# Side-chain replacements in a minibinder against SdhE

The binder covered a largely helical, positively charged surface of the FAD assembly factor SdhE from Rhodobacterales, where lysine and arginine side chains lay alongside an isoleucine, a leucine and a loop histidine.

Target sequence: MSEPREIRLKRLRLRAWHRGIKEMDLILGGWADRNLSDATDADLDAFEAVMAEADHDLYQWISGQAEAPSELSAMVDRIGADMRPTLGRGA

Starting binder, 88 residues: MTNREKFEKLIQILFDYLEENGSKGYNSKIAQKVYDELFEEAEKFDGDYYDFADYMLDKLKENGLAEGGKLHDKIYDIIDELYEEVNQ

A model of the two together, with the target as the first chain:
Amino acid sequence: MSEPREIRLKRLRLRAWHRGIKEMDLILGGWADRNLSDATDADLDAFEAVMAEADHDLYQWISGQAEAPSELSAMVDRIGADMRPTLGRGA
Amino acid sequence: MTNREKFEKLIQILFDYLEENGSKGYNSKIAQKVYDELFEEAEKFDGDYYDFADYMLDKLKENGLAEGGKLHDKIYDIIDELYEEVNQ
Repeated sequence: MSEPREIRLKRLRLRAWHRGIKEMDLILGGWADRNLSDATDADLDAFEAVMAEADHDLYQWISGQAEAPSELSAMVDRIGADMRPTLGRGA
Repeated sequence: MTNREKFEKLIQILFDYLEENGSKGYNSKIAQKVYDELFEEAEKFDGDYYDFADYMLDKLKENGLAEGGKLHDKIYDIIDELYEEVNQ
């Protein structure tokens, strides 16, 4: 009926890894590889909306140099948190 | 269309774009070799359209045929538009 989930995940992953700025490839592609398979439909919608924004803007939001639009901020915050190599406690 | 036919069409359209639009894929010997390899892989590839598109983009990057950077917006359009044509 609509786009199969498996196809959607692959389409989004392709765009996440092939942005044209290597830092953005790593940030978005890395997040996709870790998180897309378990994402809710709402998370997929949010991630797709984030990826529709220009990389310059995304980089400023994820790095904290500017505040993301309110409808994107939850996903931007999740991507930013995933970017930090802060986990190692409790392993 | 079969998956093989879809993959072959994607290869043809994308390489046309790269040749016409000044991709730094300047080296026609390398381009022809990769084109032939992709056609051979299309016959046996175990995946769907976007799996093949991702594989193809990795192969182009590995061989210096698609400069990273600004070509990717157009490449997305090609991939998505063809997907809609061959699956609708």

The binder faced this surface mainly with helices 3 and 4. Its nonpolar and aromatic side chains rested on target Ile7, Leu14 and His18, while its aspartates paired with target Lys10, Arg13 and Arg15. All structures and effects on binding described here came from computation, not experiment.

## Mutant 1: Asp51Leu and Lys61Pro

In helix 3 of the starting binder, Asp51 formed a salt bridge with target Lys10, and Lys61 grazed target Trp17, His18 and Asp25. Predicted affinity fell sharply with Asp51Leu and Lys61Pro. No reliable binding mode emerged. The lost charge pair, a helix disrupted by proline, or both could have been responsible.

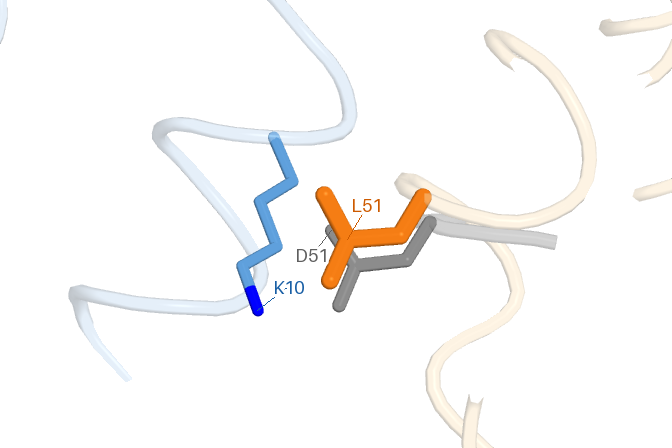
Asp51Leu near target Lys10, with the mutant overlaid on the earlier pose (old side chain gray, new one orange, target residues blue). Only one of the repeated predictions is pictured each time, with dashes for its possible hydrogen bonds; the discussion ignores those that don't recur across predictions.

## Mutant 2: Tyr50Ile and Tyr83Phe

Binder Tyr50, in helix 3, lay against target Ile7, Lys10 and Arg11, and Tyr83 in helix 4 also met Ile7. Together, Tyr50Ile and Tyr83Phe were expected to reduce affinity greatly. The complex could not be modelled with confidence. Isoleucine may have been too short to cover the same surface, although the hydroxyl lost at position 83 could also have mattered.

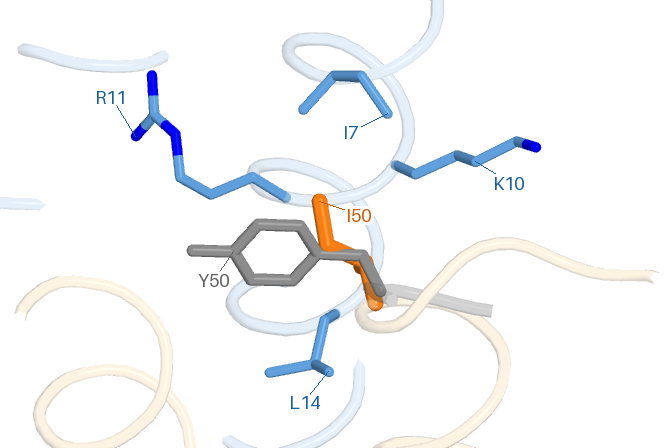
Tyr50Ile overlaid on the earlier pose, with target Ile7, Lys10, Arg11 and Leu14.

## Mutant 3: Asp54Gln and Tyr76Phe

Binder Asp54, in helix 3, paired with target Arg13 and hydrogen-bonded to His18. From helix 4, Tyr76 covered target Leu14, Arg15 and His18, hydrogen-bonding to the backbone of the latter two. Asp54Gln with Tyr76Phe left predicted affinity about the same, and the starting design remained the running best.

Phe76 kept the packing without the hydrogen bonds, and Gln54 rested on target Leu14 and His18. Binder Ala53 also reached target Leu14, and binder Asp58 hydrogen-bonded to target His18. These gains may have offset the lost polar contacts.

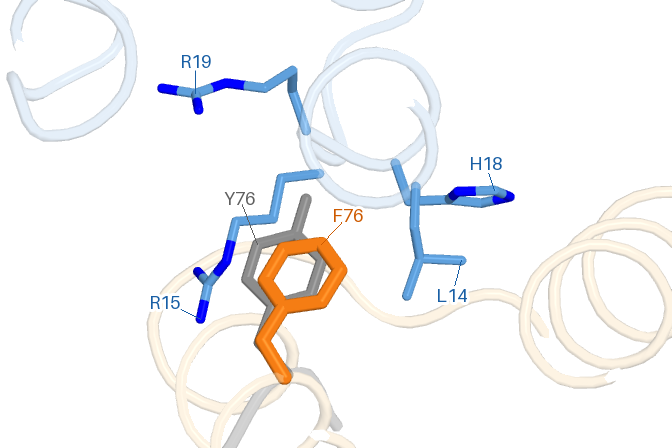
Tyr76Phe with target Leu14, Arg15, His18 and Arg19.

## Mutant 4: Leu57Ser and Ile79Thr

Binder Leu57 (helix 3) and Ile79 (helix 4) both contacted target Leu14, with Leu57 also reaching target His18. Leu57Ser and Ile79Thr brought a large fall in predicted affinity. The binder's placement became uncertain, plausibly because small polar side chains could not shield the target's leucine from water.

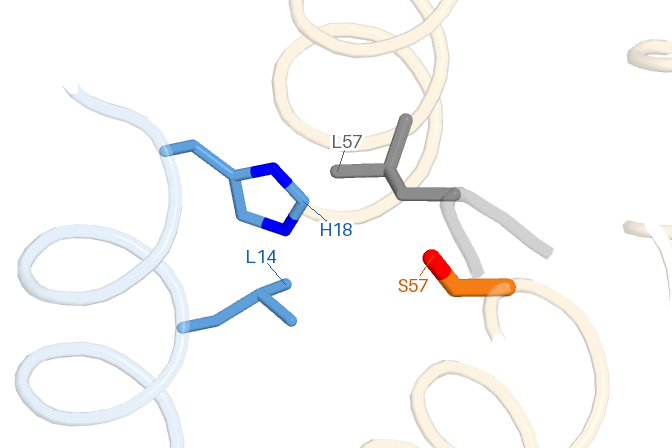
Leu57Ser beside target Leu14 and His18.

## Mutant 5: Tyr83Arg

Tyr83Arg exchanged the binder's ring on target Ile7 for a flexible, positive side chain. This replacement alone was expected to reduce affinity severely. No dependable pose was found. Arginine was probably a poor partner for isoleucine and may have been repelled by the basic surface nearby.

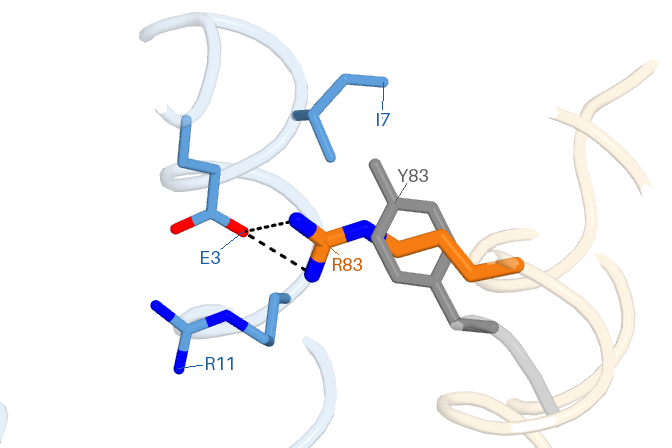
Tyr83Arg with target Glu3, Ile7 and Arg11.

## Mutant 6: Ile79Met and Tyr83Ile

Ile79Met and Tyr83Ile reshaped the binder side chains touching target Leu14 and Ile7, respectively. Predicted affinity fell steeply, and the model gave no trustworthy complex. Both new residues were hydrophobic, suggesting that shape also mattered at one or both positions.

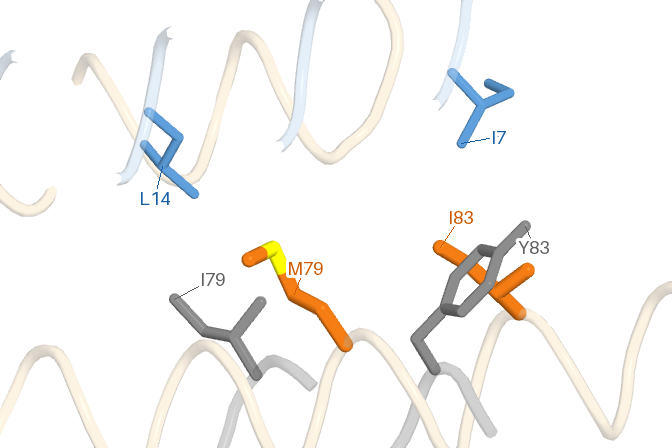
Ile79Met and Tyr83Ile with target Ile7 and Leu14.

## Mutant 7: Ala53Arg

Binder Ala53, in helix 3, only brushed target Leu14. Ala53Arg was expected to reduce affinity substantially. No convincing arrangement of the two proteins remained. A long cationic side chain probably crowded the interface and brought charge too close to the target's basic residues.

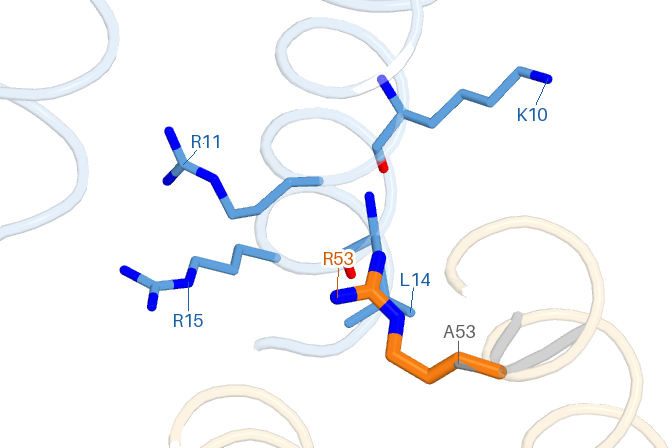
Ala53Arg overlaid on the earlier pose, with target Lys10, Arg11, Leu14 and Arg15.

## Mutant 8: Tyr76Leu

Tyr76Leu removed the binder's ring over target Leu14, Arg15 and His18, along with its hydrogen-bonding hydroxyl. Predicted affinity rose, and this mutant became the running best.

Leu76 contacted the same target residues, and its backbone hydrogen-bonded to Arg15. Binder Ala53 and Asp54 now packed against target Leu14 as well. A more compact hydrophobic side chain may have let helix 3 settle closer, and the hydroxyl appeared dispensable.

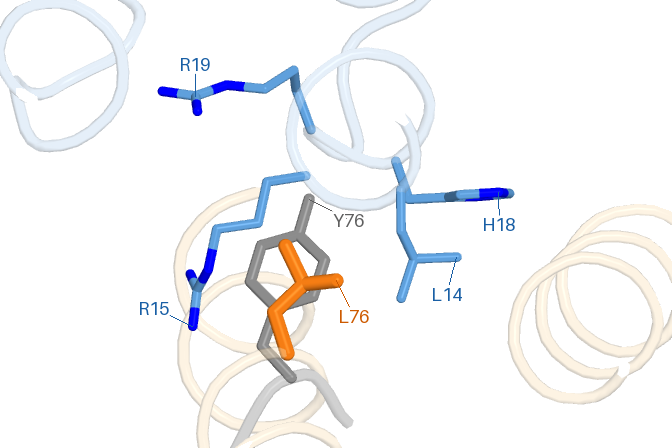
Tyr76Leu with target Leu14, Arg15, His18 and Arg19.

## Mutant 9: Gly69Pro

Gly69, early in binder helix 4, made glancing contact with target Arg19. With Gly69Pro, predicted affinity fell far below that of the running best. The pose was too uncertain to interpret, but proline's rigid ring may have distorted the backbone or crowded the target loop.

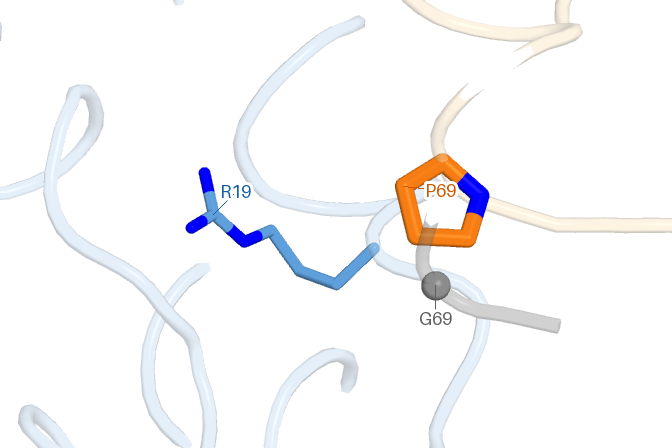
Gly69Pro overlaid on the earlier pose, near target Arg19.

## Mutant 10: Asp58Asn and Glu67Lys

Asp58 in binder helix 3 skimmed target His18, while Glu67, in a binder loop, had no persistent target contact. Asp58Asn with Glu67Lys was expected to enhance affinity, and both were carried forward alongside Leu76. Asn58 still only skimmed the histidine and Lys67 found no steady partner, so the contacts did not explain the gain.

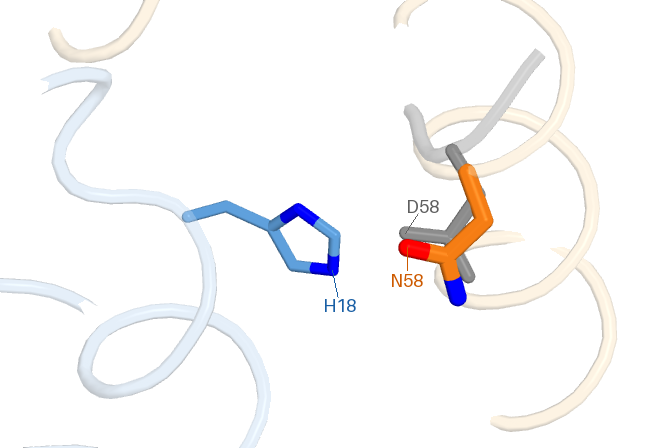
Asp58Asn beside target His18.

## Mutant 11: Leu57Met and His72Met

In the running best, Leu57 touched target Leu14 and His18, and His72 in helix 4 lay along target His18, Arg19 and Gly20. Leu57Met and His72Met raised predicted affinity, and both joined the running best.

Met57 retained only the contact with target His18, while Met72 covered the same loop residues as before. Binder Lys61 gained packing on target His18, and binder Asp73 formed a salt bridge with target Arg15. Flexible methionines may have fitted better around the loop, though neither could be credited separately.

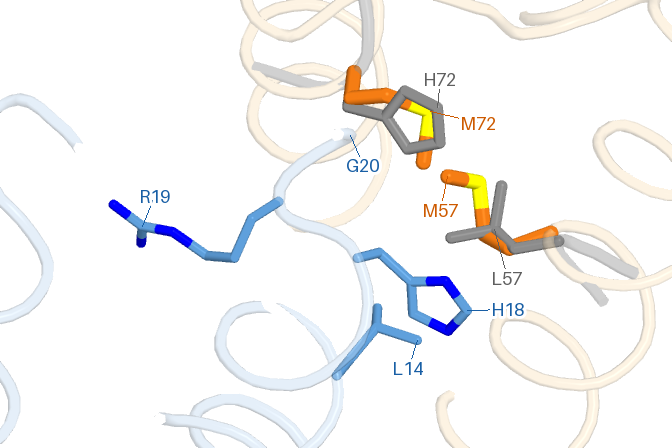
His72Met and Leu57Met with target Leu14, His18, Arg19 and Gly20.

## Mutant 12: Gly68Ile and Leu76Glu

Binder loop residue Gly68 lightly touched target Gly20, and binder Leu76 sat on target Leu14, Arg15 and His18. Gly68Ile plus Leu76Glu was expected to reduce affinity markedly.

Ile68 made no lasting contact. Glu76 packed and paired with target Arg15 but left Leu14 and His18. Binder Ile79 also lost target Leu14, while binder Met72 shifted onto it from target Gly20. The new salt bridge apparently could not make up for the disturbed packing.

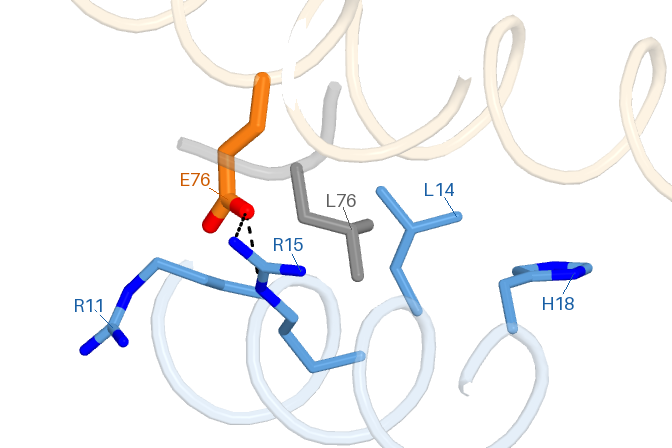
Leu76Glu with target Arg11, Leu14, Arg15 and His18.

## Mutant 13: Asp51Gln and Leu76Phe

Asp51Gln neutralized a salt-bridge partner of target Lys10, and Leu76Phe enlarged the binder side chain on target Leu14, Arg15 and His18. Predicted affinity fell heavily.

Phe76 kept those neighbors, but Gln51 disengaged. Binder Tyr50 lost target Ile7, and binder Asp54 lost target Leu14. Because phenylalanine had been tolerated in mutant 3, the missing salt bridge was a plausible cause. That earlier comparison was against tyrosine, however, so bulk relative to leucine may also have contributed.

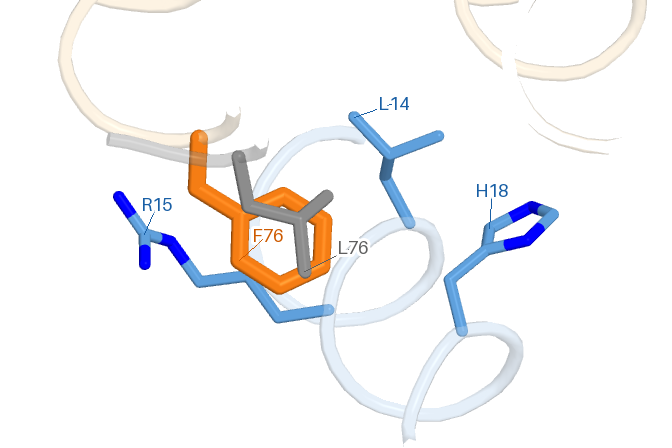
Leu76Phe with target Leu14, Arg15 and His18.

## Mutant 14: Met72Pro and Tyr83Lys

Binder Met72 spanned target His18, Arg19 and Gly20, and binder Tyr83 rested on target Ile7. A large drop in predicted affinity followed Met72Pro and Tyr83Lys.

Pro72 touched target Leu14 and His18 but gave up the rest of the loop, and Lys83 scarcely reached target Ile7. Binder Leu76 lost target His18, and binder Asp77 lost its salt bridge to target Arg15. Helix 4 seemed to have been unsettled at both ends.

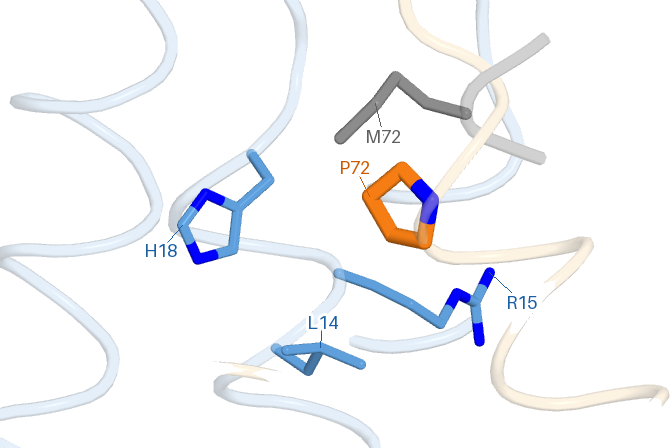
Met72Pro with target Leu14, Arg15 and His18, the previous binder overlaid on the new pose.

## Mutant 15: Asn58Asp and Leu76Thr

Asn58Asp restored the binder's original acid at the edge of target His18, and Leu76Thr shortened the side chain on target Leu14, Arg15 and His18. The pair was expected to reduce affinity greatly.

Asp58 stayed peripheral, while Thr76 contacted target Arg11 and Arg15. Binder Lys67 and Gly69 gained backbone hydrogen bonds to the target loop, but binder Lys61 and Met72 lost packing there. Threonine was probably too small and polar to stand in for leucine, although the reversal at position 58 may have added to the loss.

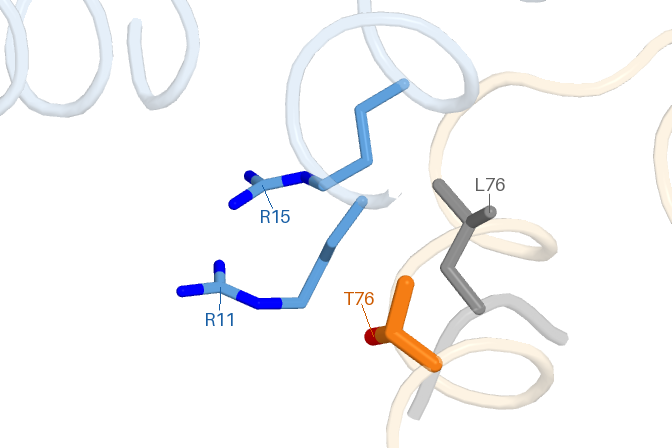
Leu76Thr with target Arg11 and Arg15, the previous binder overlaid on the new pose.

## Mutant 16: Leu76Asp and Asp80Asn

Binder Leu76 covered target Leu14, Arg15 and His18. One turn along helix 4, Asp80 touched target Arg11 and paired with Arg15. Predicted affinity fell sharply with Leu76Asp and Asp80Asn.

Asp76 formed a salt bridge with target Arg15 but kept none of the packing. Asn80 had no stable contact, and binder Asp77 lost its bridge to that arginine. Moving the charge to position 76 likely sacrificed hydrophobic burial for little electrostatic return.

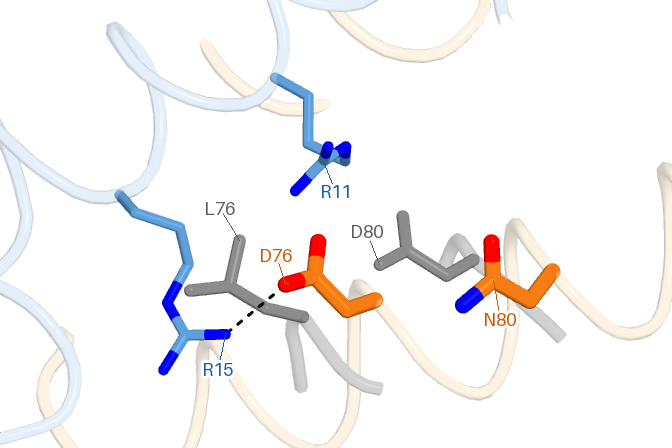
Leu76Asp and Asp80Asn with target Arg11 and Arg15, the previous binder overlaid on the new pose.

## Mutant 17: Tyr50Ser and Asp73Trp

Binder Tyr50 by now stretched across target Ile7, Lys10, Arg11 and Leu14, while Asp73 in helix 4 paired with target Arg15. Tyr50Ser and Asp73Trp were expected to reduce affinity by a wide margin.

Ser50 reached only target Lys10. Trp73 lay against target Arg15, Met51 and Ala52, but this added surface apparently did not compensate for the missing tyrosine ring and salt bridge.

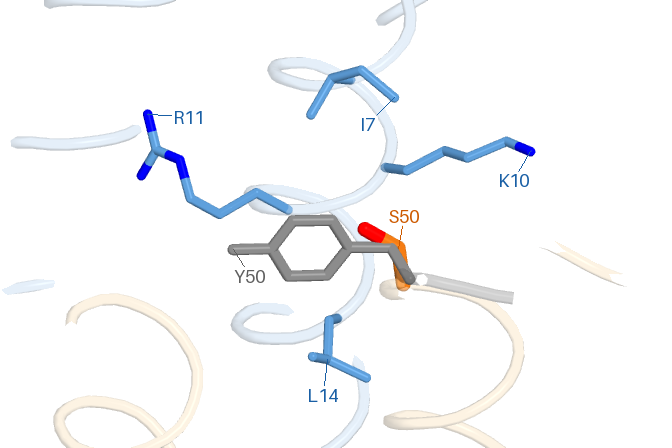
Tyr50Ser with target Ile7, Lys10, Arg11 and Leu14.

## Mutant 18: Asp77Glu and Tyr83Leu

In binder helix 4, Asp77 paired with target Arg15 and Tyr83 touched target Ile7. After Asp77Glu and Tyr83Leu, predicted affinity was far lower.

Neither new side chain held a steady contact, although binder Asp80 gained a salt bridge to target Arg11 amid other shifts. Preserving charge and hydrophobic character was apparently not enough when side-chain length and shape changed.

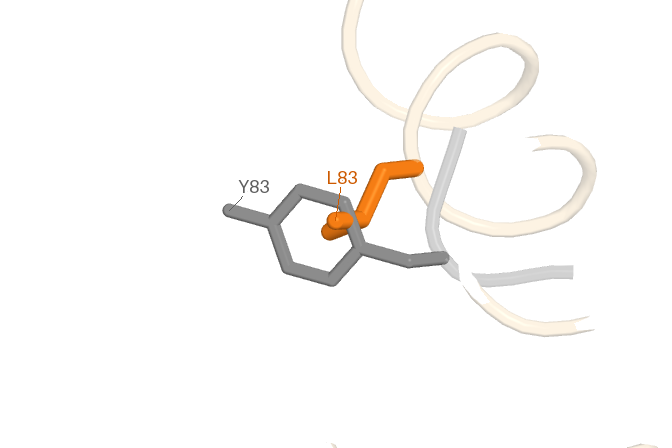
Tyr83Leu, with the previous binder overlaid on the new pose and no target residue close enough to draw.

## The final design

Mutant 11 was the best overall, with predicted affinity far above that of the start. It carried Leu57Met, Asp58Asn, Glu67Lys, His72Met and Tyr76Leu.

Final sequence: MTNREKFEKLIQILFDYLEENGSKGYNSKIAQKVYDELFEEAEKFDGDYYDFADYMMNKLKENGLAKGGKLMDKILDIIDELYEEVNQ

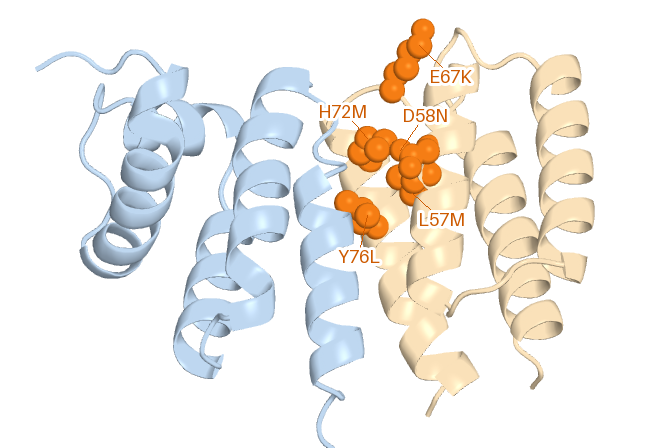
The whole final complex, with the target pale blue, the binder pale orange and side chains that differ from the start as orange spheres.

## What this target wants from a binder

The predictions favored a closely fitted hydrophobic center over target Leu14 and His18, built from binder Leu76, Ile79, Met57 and Met72, with a small alanine at position 53. Leucine at 76 was the only gain isolated by a single replacement. At the other end of the site, they favored tyrosines at binder positions 50 and 83 against target Ile7, since every mutant that replaced either fared much worse.

Around this packing, the favored design placed aspartates against the target's positive charges: binder Asp48 and Asp51 at target Lys10, Asp54 at target Arg13, and Asp73, Asp77 and Asp80 at target Arg15. Binder Asn58 and Lys67 were favored as a pair, for no evident structural reason.

The predictions argued against arginine at binder position 53 or 83 and proline at 69. On the less direct evidence of paired replacements, they also disfavored proline at 61 or 72, small polar residues at 50, 57, 76 or 79, acids at 76, and replacing the aspartates at 51, 73, 77 or 80.